# Nanobody variants against a BolA-like protein

A glutamate projects from a helix of the target, a eumetazoan BolA-like protein, and the CDR2 loop of the starting nanobody gathers around it. Nearby, CDR1 and CDR3 meet a hydrophobic patch bordered by charged side chains. All structures and binding outcomes described here are predictions from modeled interfaces, not measurements.

Target sequence: MATEEKPIETAILKVLKEKLQPKHLEVINESYMHNVPKGAETHFKVYIVADEFESMTLIKRHRLVNGILKEALDWKFPHALSIDAKSTSQWDPNYATEKSPNCKGGFGK

Starting nanobody sequence: QVQLQESGGGLVQAGGSLRLSCTTSGFTHIHFDGSWFRQAPGEEREFVGRINIFLGQTRYADSVKGRFTISRDNAKNTFYLQMNSLKTEDTAVYYCAAFDILEEEDYWGQGTQVTVSS

Modelled complex:
């Protein structure tokens, strides 16, 4: 078996899928936007939609996702983690697909 | 309101075993850590171990690794400290504690005495 090429990304996906049973989950490695080696896994954005979030404020959703990942990843927890956590009732699949995170730099689009 | 109550302390011979229980009440969710601490006379309180109640992962102080095990039974709202191969230096008041990850609040039990005789 080839060595894992994306061990941190894969671990984040696996843990969140298993523990929160999300309706939608995207894990985006944004490390390339920073001065880090190619292939680094230091900066991530997580988009997650889960039914359990319906009963939670935004800050509690962030605490839950951070808590799960910090515990499961331990020393492998990424340097930076951006979380967008929506309840299923807040999620519009069409808007989530069309709205990309804004990147630093380029204007004139 | 959240409350924690330890039970199962007592007198045990060195080399023996004892299981402590921490029964929780008042939590509206399972996103919290359950922890054990101990304090011997004249010493500072010392971390023993922790379990994430939702995830099930455990961590232990070096002094108890391989001898103590933390587990939970979420149906009974209880987490446990199984203590094996007990030594006289394990004699202490044992406290359970909980950290609510969502509210960021700590809770403590009253403590239970464990005495290990030679």
């Amino acid at each position: 078996m080839a060595t894992e090429e994306k061990p941190i990304e894969t671990a984040i996906l696996k843990v969140l899928k298993e523990k929160l049973q999300p309706k939608h989950l995207e894990v985006i490695n944004e490390s390339y936007m920073h001065n880090v080696p190619k292939g680094a896994e230091t900066h991530f954005k997580v988009y997650i939609v889960a039914d359990e979030f319906e009963s939670m404020t935004l800050i509690k959703r962030h605490r839950l996702v951070n808590g799960i990942l910090k515990e499961a990843l331990d020393w492998k927890f990424p340097h930076a983690l951006s979380i967008d956590a929506k309840s299923t009732s807040q999620w519009d699949p069409n808007y989530a697909t069309e709205k990309s995170p804004n990147c630093k730099g380029g204007f004139g689009k | 309101q959240v409350q924690l109550q330890e039970s199962g302390g007592g007198l045990v011979q060195a080399g023996g075993s004892l299981r402590l229980s921490c029964t929780t009440s008042g939590f509206t969710h399972i996103h919290f850590d359950g922890s054990w601490f101990r304090q011997a006379p004249g010493e500072e309180r010392e971390f023993v171990g922790r379990i994430n109640i939702f995830l099930g992962q455990t961590r232990y102080a070096d002094s108890v690794k391989g001898r103590f095990t933390i587990s939970r039974d979420n149906a009974k709202n209880t987490f446990y400290l199984q203590m094996n191969s007990l030594k006289t230096e394990d004699t202490a008041v044992y406290y359970c504690a909980a950290f609510d990850i969502l509210e960021e609040e700590d809770y403590w039990g009253q403590g239970t005495q464990v005495t290990v005789s030679s």

Residues are numbered sequentially along each chain, not by an antibody scheme. Each candidate is made from, and compared with, the best design so far, called the parent.

(1) L102I alters a nanobody CDR3 leucine that rests against target Met56, Lys60 and Leu64 and hydrogen-bonds through its backbone to Arg63. The candidate is predicted to bind more weakly, and the starting design remains the parent. No reliable model of the new complex emerges. Isoleucine is as large and as hydrophobic as leucine, so the likely cause is shape: it branches nearer the backbone and may fit this patch less well.

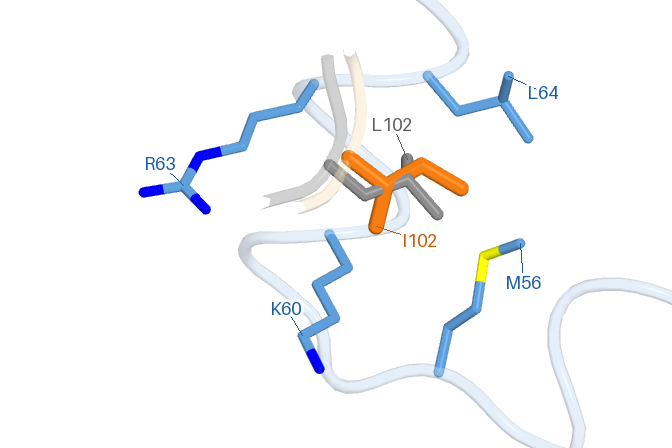
L102I beside target Met56, Lys60, Arg63 and Leu64, with the old side chain gray, the new one orange and target residues blue, as in all close-ups. Each close-up shows one of several predicted models, with close polar atoms joined by dashes; some don't hold up in repeat predictions, and the text doesn't count them.

(2) H31Y replaces a CDR1 histidine that hydrogen-bonds to target Glu52 and lies against both Glu52 and Leu64. Predicted affinity is higher, and this candidate becomes the parent. Tyr31 keeps those interactions and also reaches target Met56. The larger ring probably covers more of the hydrophobic patch while still offering the glutamate a polar partner.

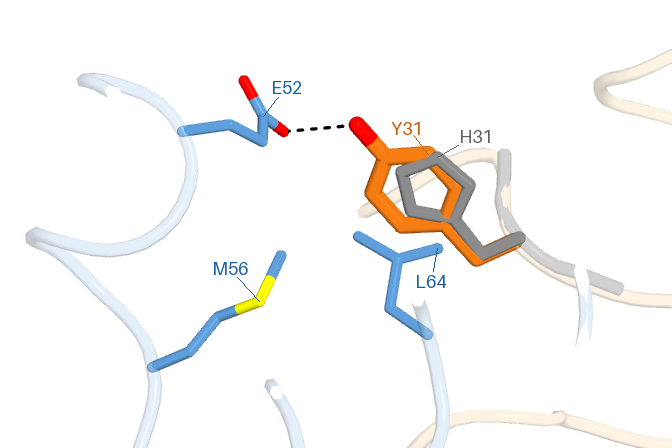
H31Y with target Glu52, Met56 and Leu64.

(3) F54V changes the CDR2 phenylalanine that contacts target Lys19 and Ile68. The candidate underperforms in silico by a wide margin, so Phe54 stays. Its placement on the target is uncertain. Valine is presumably too short to span the nonpolar surface formed by the isoleucine and the hydrocarbon stem of the lysine.

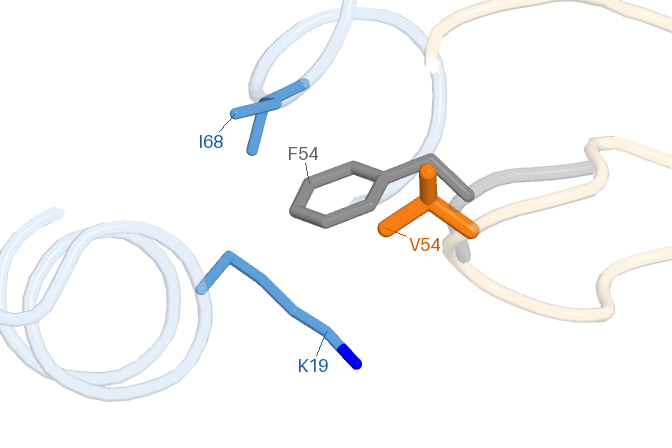
F54V with target Lys19 and Ile68.

(4) Y31N puts asparagine in place of the nanobody tyrosine that hydrogen-bonds to target Glu52 and covers Met56 and Leu64. Predicted affinity is much lower, and the parent is kept. The model yields no dependable contacts. Asparagine can form hydrogen bonds, but it probably lacks the reach and nonpolar surface to serve both the glutamate and the hydrophobic patch.

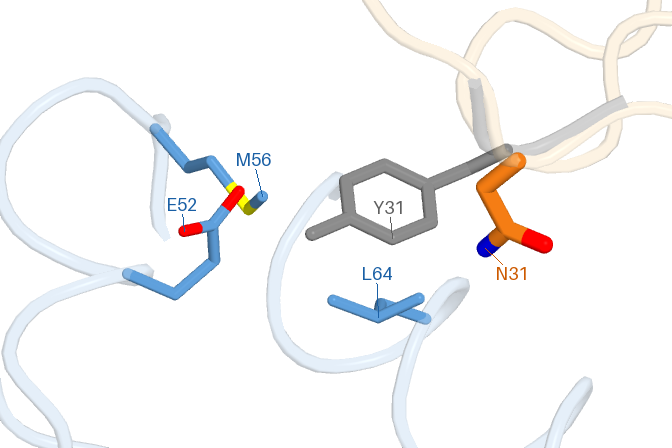
Y31N, laid onto the parent's pose, with target Glu52, Met56 and Leu64.

(5) F54W enlarges the CDR2 aromatic ring that sits on target Lys19 and Ile68. This candidate is predicted to bind far worse and is set aside. Its bound arrangement is unresolved, but the indole may be too bulky for the space. Since both a smaller and a larger hydrophobic residue fare badly, position 54 appears to depend on fit as well as hydrophobicity.

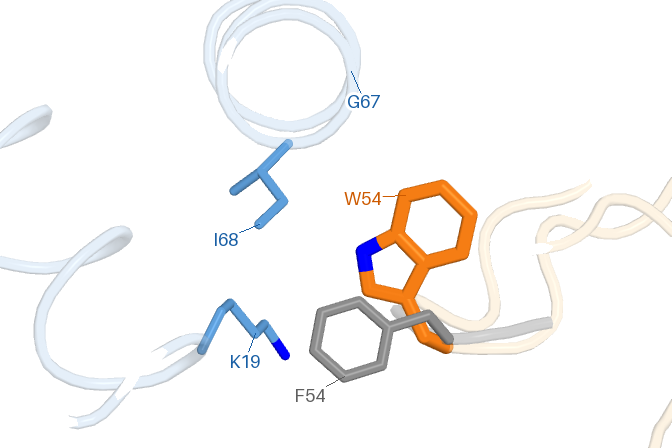
F54W with target Lys19, Gly67 and Ile68.

(6) Y31F/F54M/L102I changes all three CDRs. In the parent, Tyr31 meets target Glu52, Met56 and Leu64; Phe54 meets Lys19 and Ile68; and Leu102 meets Met56, Lys60, Arg63 and Leu64. The combination is predicted to bind much more weakly and is dropped. No trustworthy complex is obtained. L102I is unfavorable alone in candidate 1 and may contribute, but the costs of losing the hydroxyl at 31 and the ring at 54 cannot be separated from it.

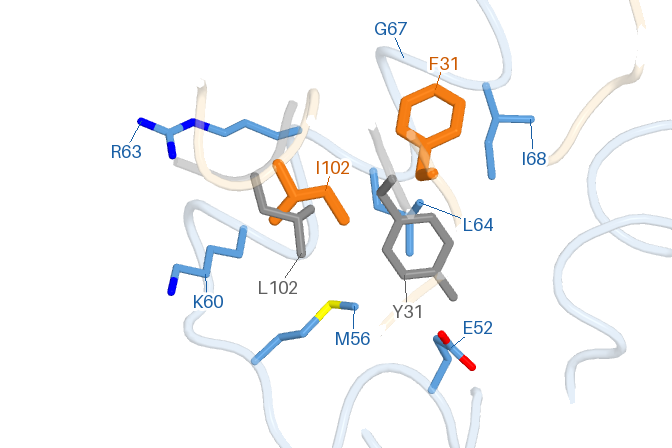
L102I and Y31F with target Glu52, Met56, Lys60, Arg63, Leu64, Gly67 and Ile68.

(7) Q57S shortens a CDR2 glutamine that leans on target Glu71, the helical glutamate. The candidate outperforms the parent in silico and replaces it, carrying H31Y and Q57S forward. Ser57 stays in contact with Glu71 and adds a hydrogen bond to it. A hydroxyl is a good donor for a glutamate, and the new bond plausibly explains the gain.

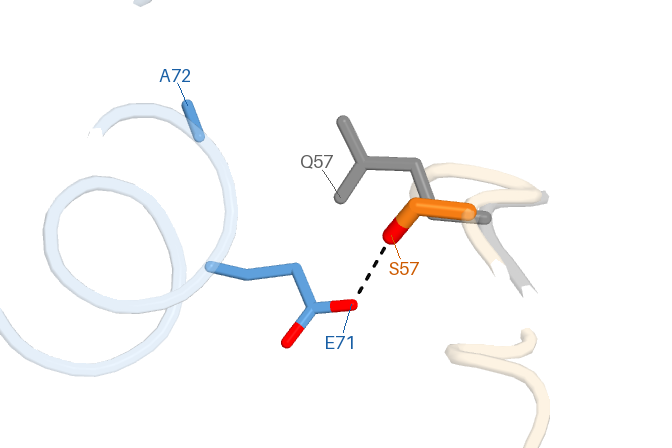
Q57S with target Glu71 and Ala72.

(8) Y31R introduces a positive charge where the nanobody tyrosine engages target Glu52, Met56 and Leu64. Predicted affinity is far lower, and Tyr31 is retained. A salt bridge to Glu52 is chemically conceivable, but the model is too uncertain to show one. Flexible, charged arginine is probably a poor substitute for a ring lying on methionine and leucine.

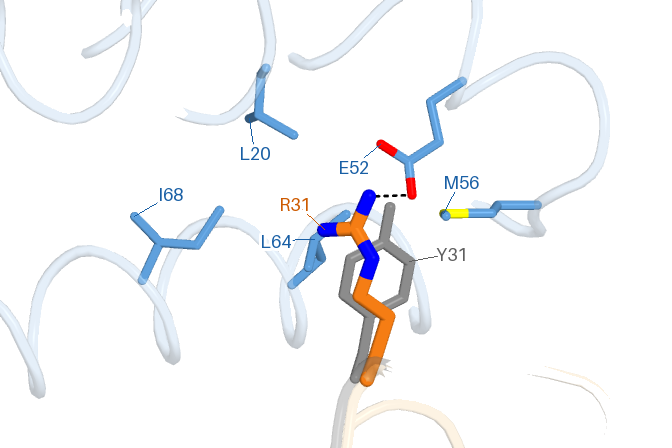
Y31R with target Leu20, Glu52, Met56, Leu64 and Ile68.

(9) E103D removes a methylene from the CDR3 glutamate that forms a salt bridge with target Lys60. Predicted affinity is essentially unchanged, and the parent keeps Glu103. Asp103 makes the same salt bridge. The flexible lysine can probably adjust to either acid, which suggests that charge matters more here than length.

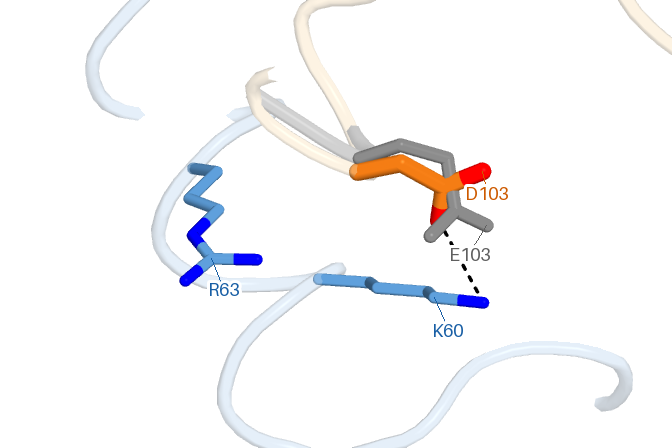
E103D with target Lys60 and Arg63.

(10) N52F/I53W/I101F places aromatic residues in CDR2 and CDR3. Nanobody Asn52 touches target Glu71, Ile53 has no consistent target contact, and Ile101 lies against target Arg63. The candidate is predicted to bind much worse, leaving the parent in place. It cannot be positioned on the target with confidence. The added bulk may crowd the interface or reshape a loop, but no single mutation can be blamed.

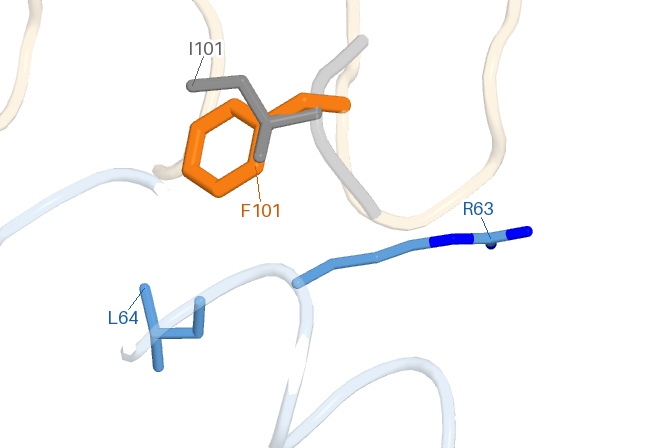
I101F with target Arg63 and Leu64.

(11) L55D exchanges the CDR2 leucine that contacts target Lys19 and Glu71 for aspartate. In silico it underperforms heavily, and Leu55 stays. The new contacts cannot be read reliably. Although aspartate could pair with Lys19, it removes nonpolar surface and brings a negative charge near Glu71, and either effect could account for the drop.

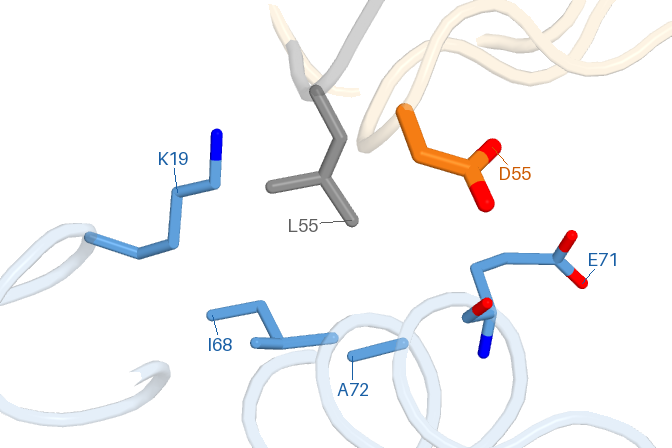
L55D with target Lys19, Ile68, Glu71 and Ala72.

(12) L55D/L102E/E103Y mutates the nanobody leucine beside target Lys19 and Glu71, the leucine on Met56, Lys60 and Leu64, and the glutamate paired with Lys60. Predicted affinity is much lower, and none of the mutations is kept. No credible binding geometry results. L55D alone is enough for a large loss, so the other two cannot be judged, although a charge on the hydrophobic patch and a missing salt bridge are both plausible costs.

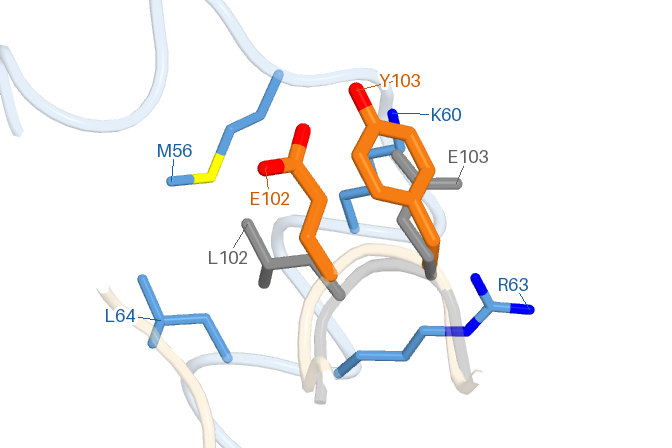
L102E and E103Y, laid onto the parent's pose, with target Met56, Lys60, Arg63 and Leu64.

(13) Y31V sets a small hydrophobic residue where the CDR1 tyrosine spans target Glu52, Met56 and Leu64. The candidate is predicted to bind far more weakly and is discarded. The complex is poorly defined. Valine's side chain cannot hydrogen-bond to Glu52 and probably falls short of the patch, so nonpolar character alone seems insufficient.

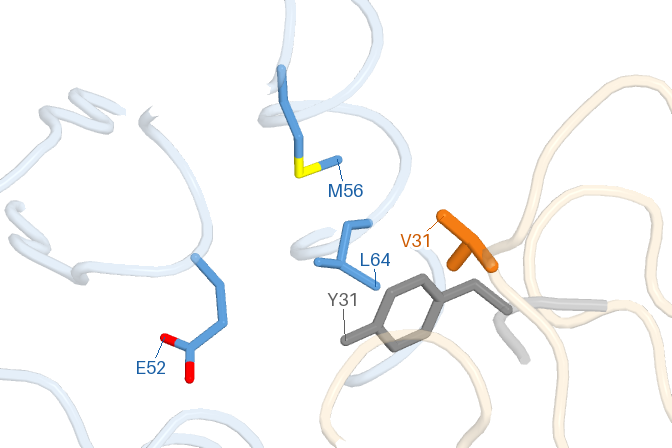
Y31V with target Glu52, Met56 and Leu64.

(14) L55K substitutes lysine for the nanobody leucine that rests on target Lys19 and Glu71. It is predicted to bind far worse, and the parent stands. Lys55 touches Glu71 without forming a salt bridge and does not contact Lys19. Nanobody Arg50 loses its salt bridge to Glu71, while Phe54 trades its packing against Lys19 for a backbone hydrogen bond and gains contact with target Leu64 and Gly67. These mixed changes do not by themselves explain so large a loss. With both charges disfavored, position 55 probably needs a nonpolar side chain.

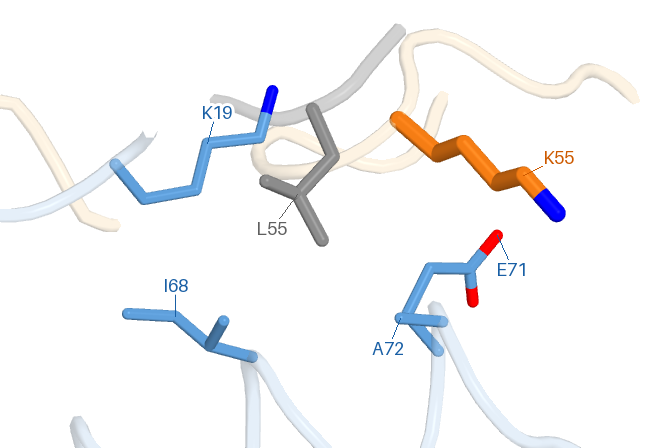
L55K with target Lys19, Ile68, Glu71 and Ala72.

(15) Y31K replaces the CDR1 tyrosine, which contacts target Glu52, Met56 and Leu64, with lysine. The candidate greatly underperforms in silico and is not carried forward. Its interface cannot be modeled dependably. As with arginine, a charge complementary to Glu52 apparently does not make up for the ring. Among single changes at this position, only histidine and tyrosine, both polar aromatics, give a defined interface.

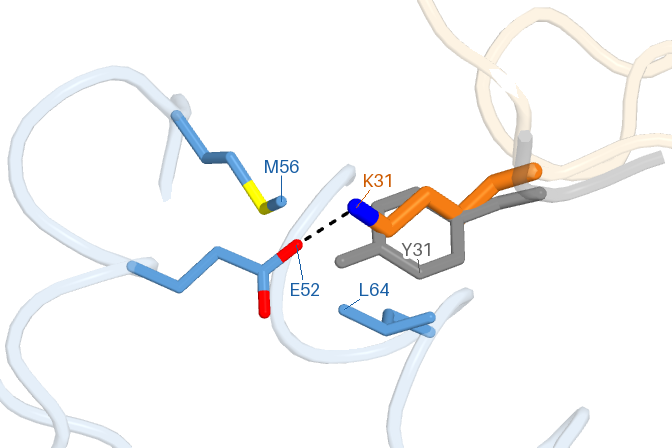
Y31K with target Glu52, Met56 and Leu64.

(16) S57K puts a long, basic side chain in place of the CDR2 serine that touches and hydrogen-bonds to target Glu71. The candidate is predicted to bind about as well as the parent, which keeps Ser57. Lys57 lies against Glu71 and hydrogen-bonds to its backbone, and nanobody Asn52 gains a hydrogen bond to the same residue. Phe54 gains contact with target Leu64 and a backbone hydrogen bond to Lys19. However, Phe54 and Leu55 no longer pack against Lys19, and the salt bridge from nanobody Arg50 to Glu71 is lost. The gains and losses may cancel, and position 57 seems to accept very different sizes if a hydrogen bond to Glu71 remains.

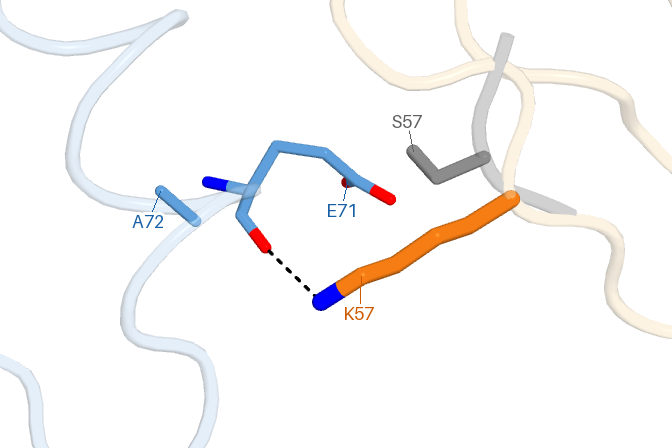
S57K with target Glu71 and Ala72.

(17) I101L swaps the CDR3 isoleucine that lies against target Arg63 for its isomer. Predicted affinity is lower, so Ile101 is retained. Leu101 only grazes Arg63. Moving the branch point probably withdraws nonpolar surface from the arginine's hydrocarbon stem. The preference is the reverse of that at neighboring position 102, where leucine ranks above isoleucine.

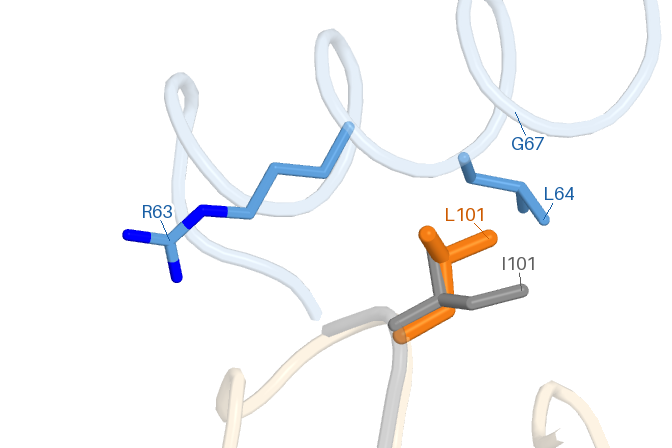
I101L with target Arg63, Leu64 and Gly67.

(18) N52F/S57T/D106Y changes nanobody Asn52, which touches target Glu71; Ser57, which touches and hydrogen-bonds to it; and Asp106 in CDR3, which has no persistent target contact. The candidate is predicted to bind more tightly and becomes the parent. Phe52 lies against Glu71, Thr57 keeps the serine's interactions and adds a backbone hydrogen bond to Glu71, and Tyr106 makes no lasting contact. Phe54 gains contact with target Leu64 and Gly67 and a backbone hydrogen bond to Lys19. The Arg50 salt bridge is lost, as is the packing of Phe54 and Leu55 against Lys19. A closer fit of CDR2 around Glu71 may explain the gain, but no mutation can be credited alone. The result also shows that N52F, part of candidate 10, is tolerated in a different combination.

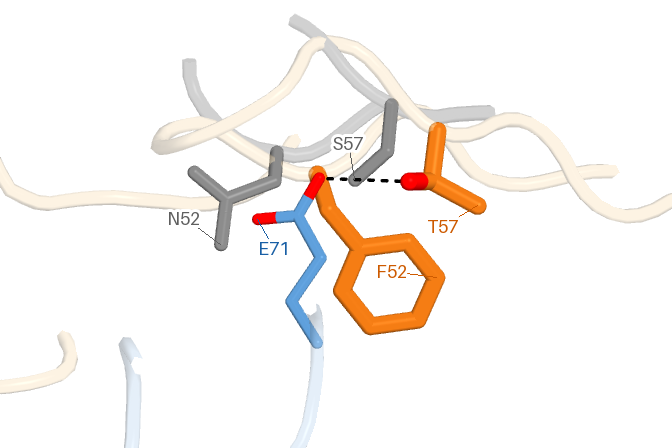
S57T and N52F with target Glu71.

Candidate 18 is the best design overall. It differs from the start by H31Y/N52F/Q57T/D106Y, its predicted affinity is far higher, and its interface is modeled with confidence.

Final nanobody sequence: QVQLQESGGGLVQAGGSLRLSCTTSGFTHIYFDGSWFRQAPGEEREFVGRIFIFLGTTRYADSVKGRFTISRDNAKNTFYLQMNSLKTEDTAVYYCAAFDILEEEYYWGQGTQVTVSS

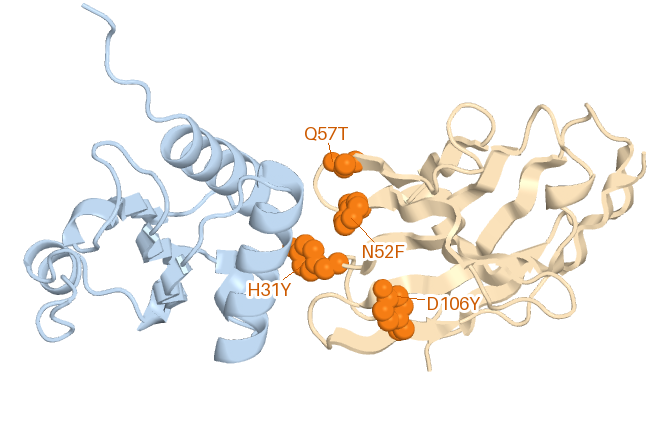
The whole final complex, with the target pale blue, the nanobody pale orange and the side chains that differ from the start as orange spheres.

Against this target, the predictions favor closely fitted side chains on the hydrophobic surface formed by Met56, Leu64 and Ile68. Nanobody position 31 does best with tyrosine, which covers target Met56 and Leu64 while hydrogen-bonding to Glu52. Position 54 favors phenylalanine over both valine and tryptophan, and in the final design it lies on target Leu64, Gly67 and Ile68. In CDR3, leucine is preferred at 102, against target Met56, Lys60 and Leu64, and isoleucine at 101, where the earlier models place it on Arg63.

Around target Glu71, the predictions favor hydrogen bonds and close packing. In the final design, the nanobody backbone from Phe54 through Thr57 hydrogen-bonds to this glutamate, the side chain at 57 supplies a donor, and Phe52 and Leu55 lie alongside. The best design does without the salt bridge from Arg50. Charge pairs persist elsewhere: nanobody Arg59 with target Asp74, nanobody Glu104 with target Arg63, and either acid at 103 with target Lys60. The first two are never varied, so their importance is untested.

The predictions disfavor small or basic residues at 31, a much smaller or larger residue at 54, either charge at 55, and exchanges between leucine and isoleucine at 101 and 102. In particular, they favor keeping a well-fitted ring or hydrophobic side chain over replacing it with a charge simply because the target has the opposite charge nearby.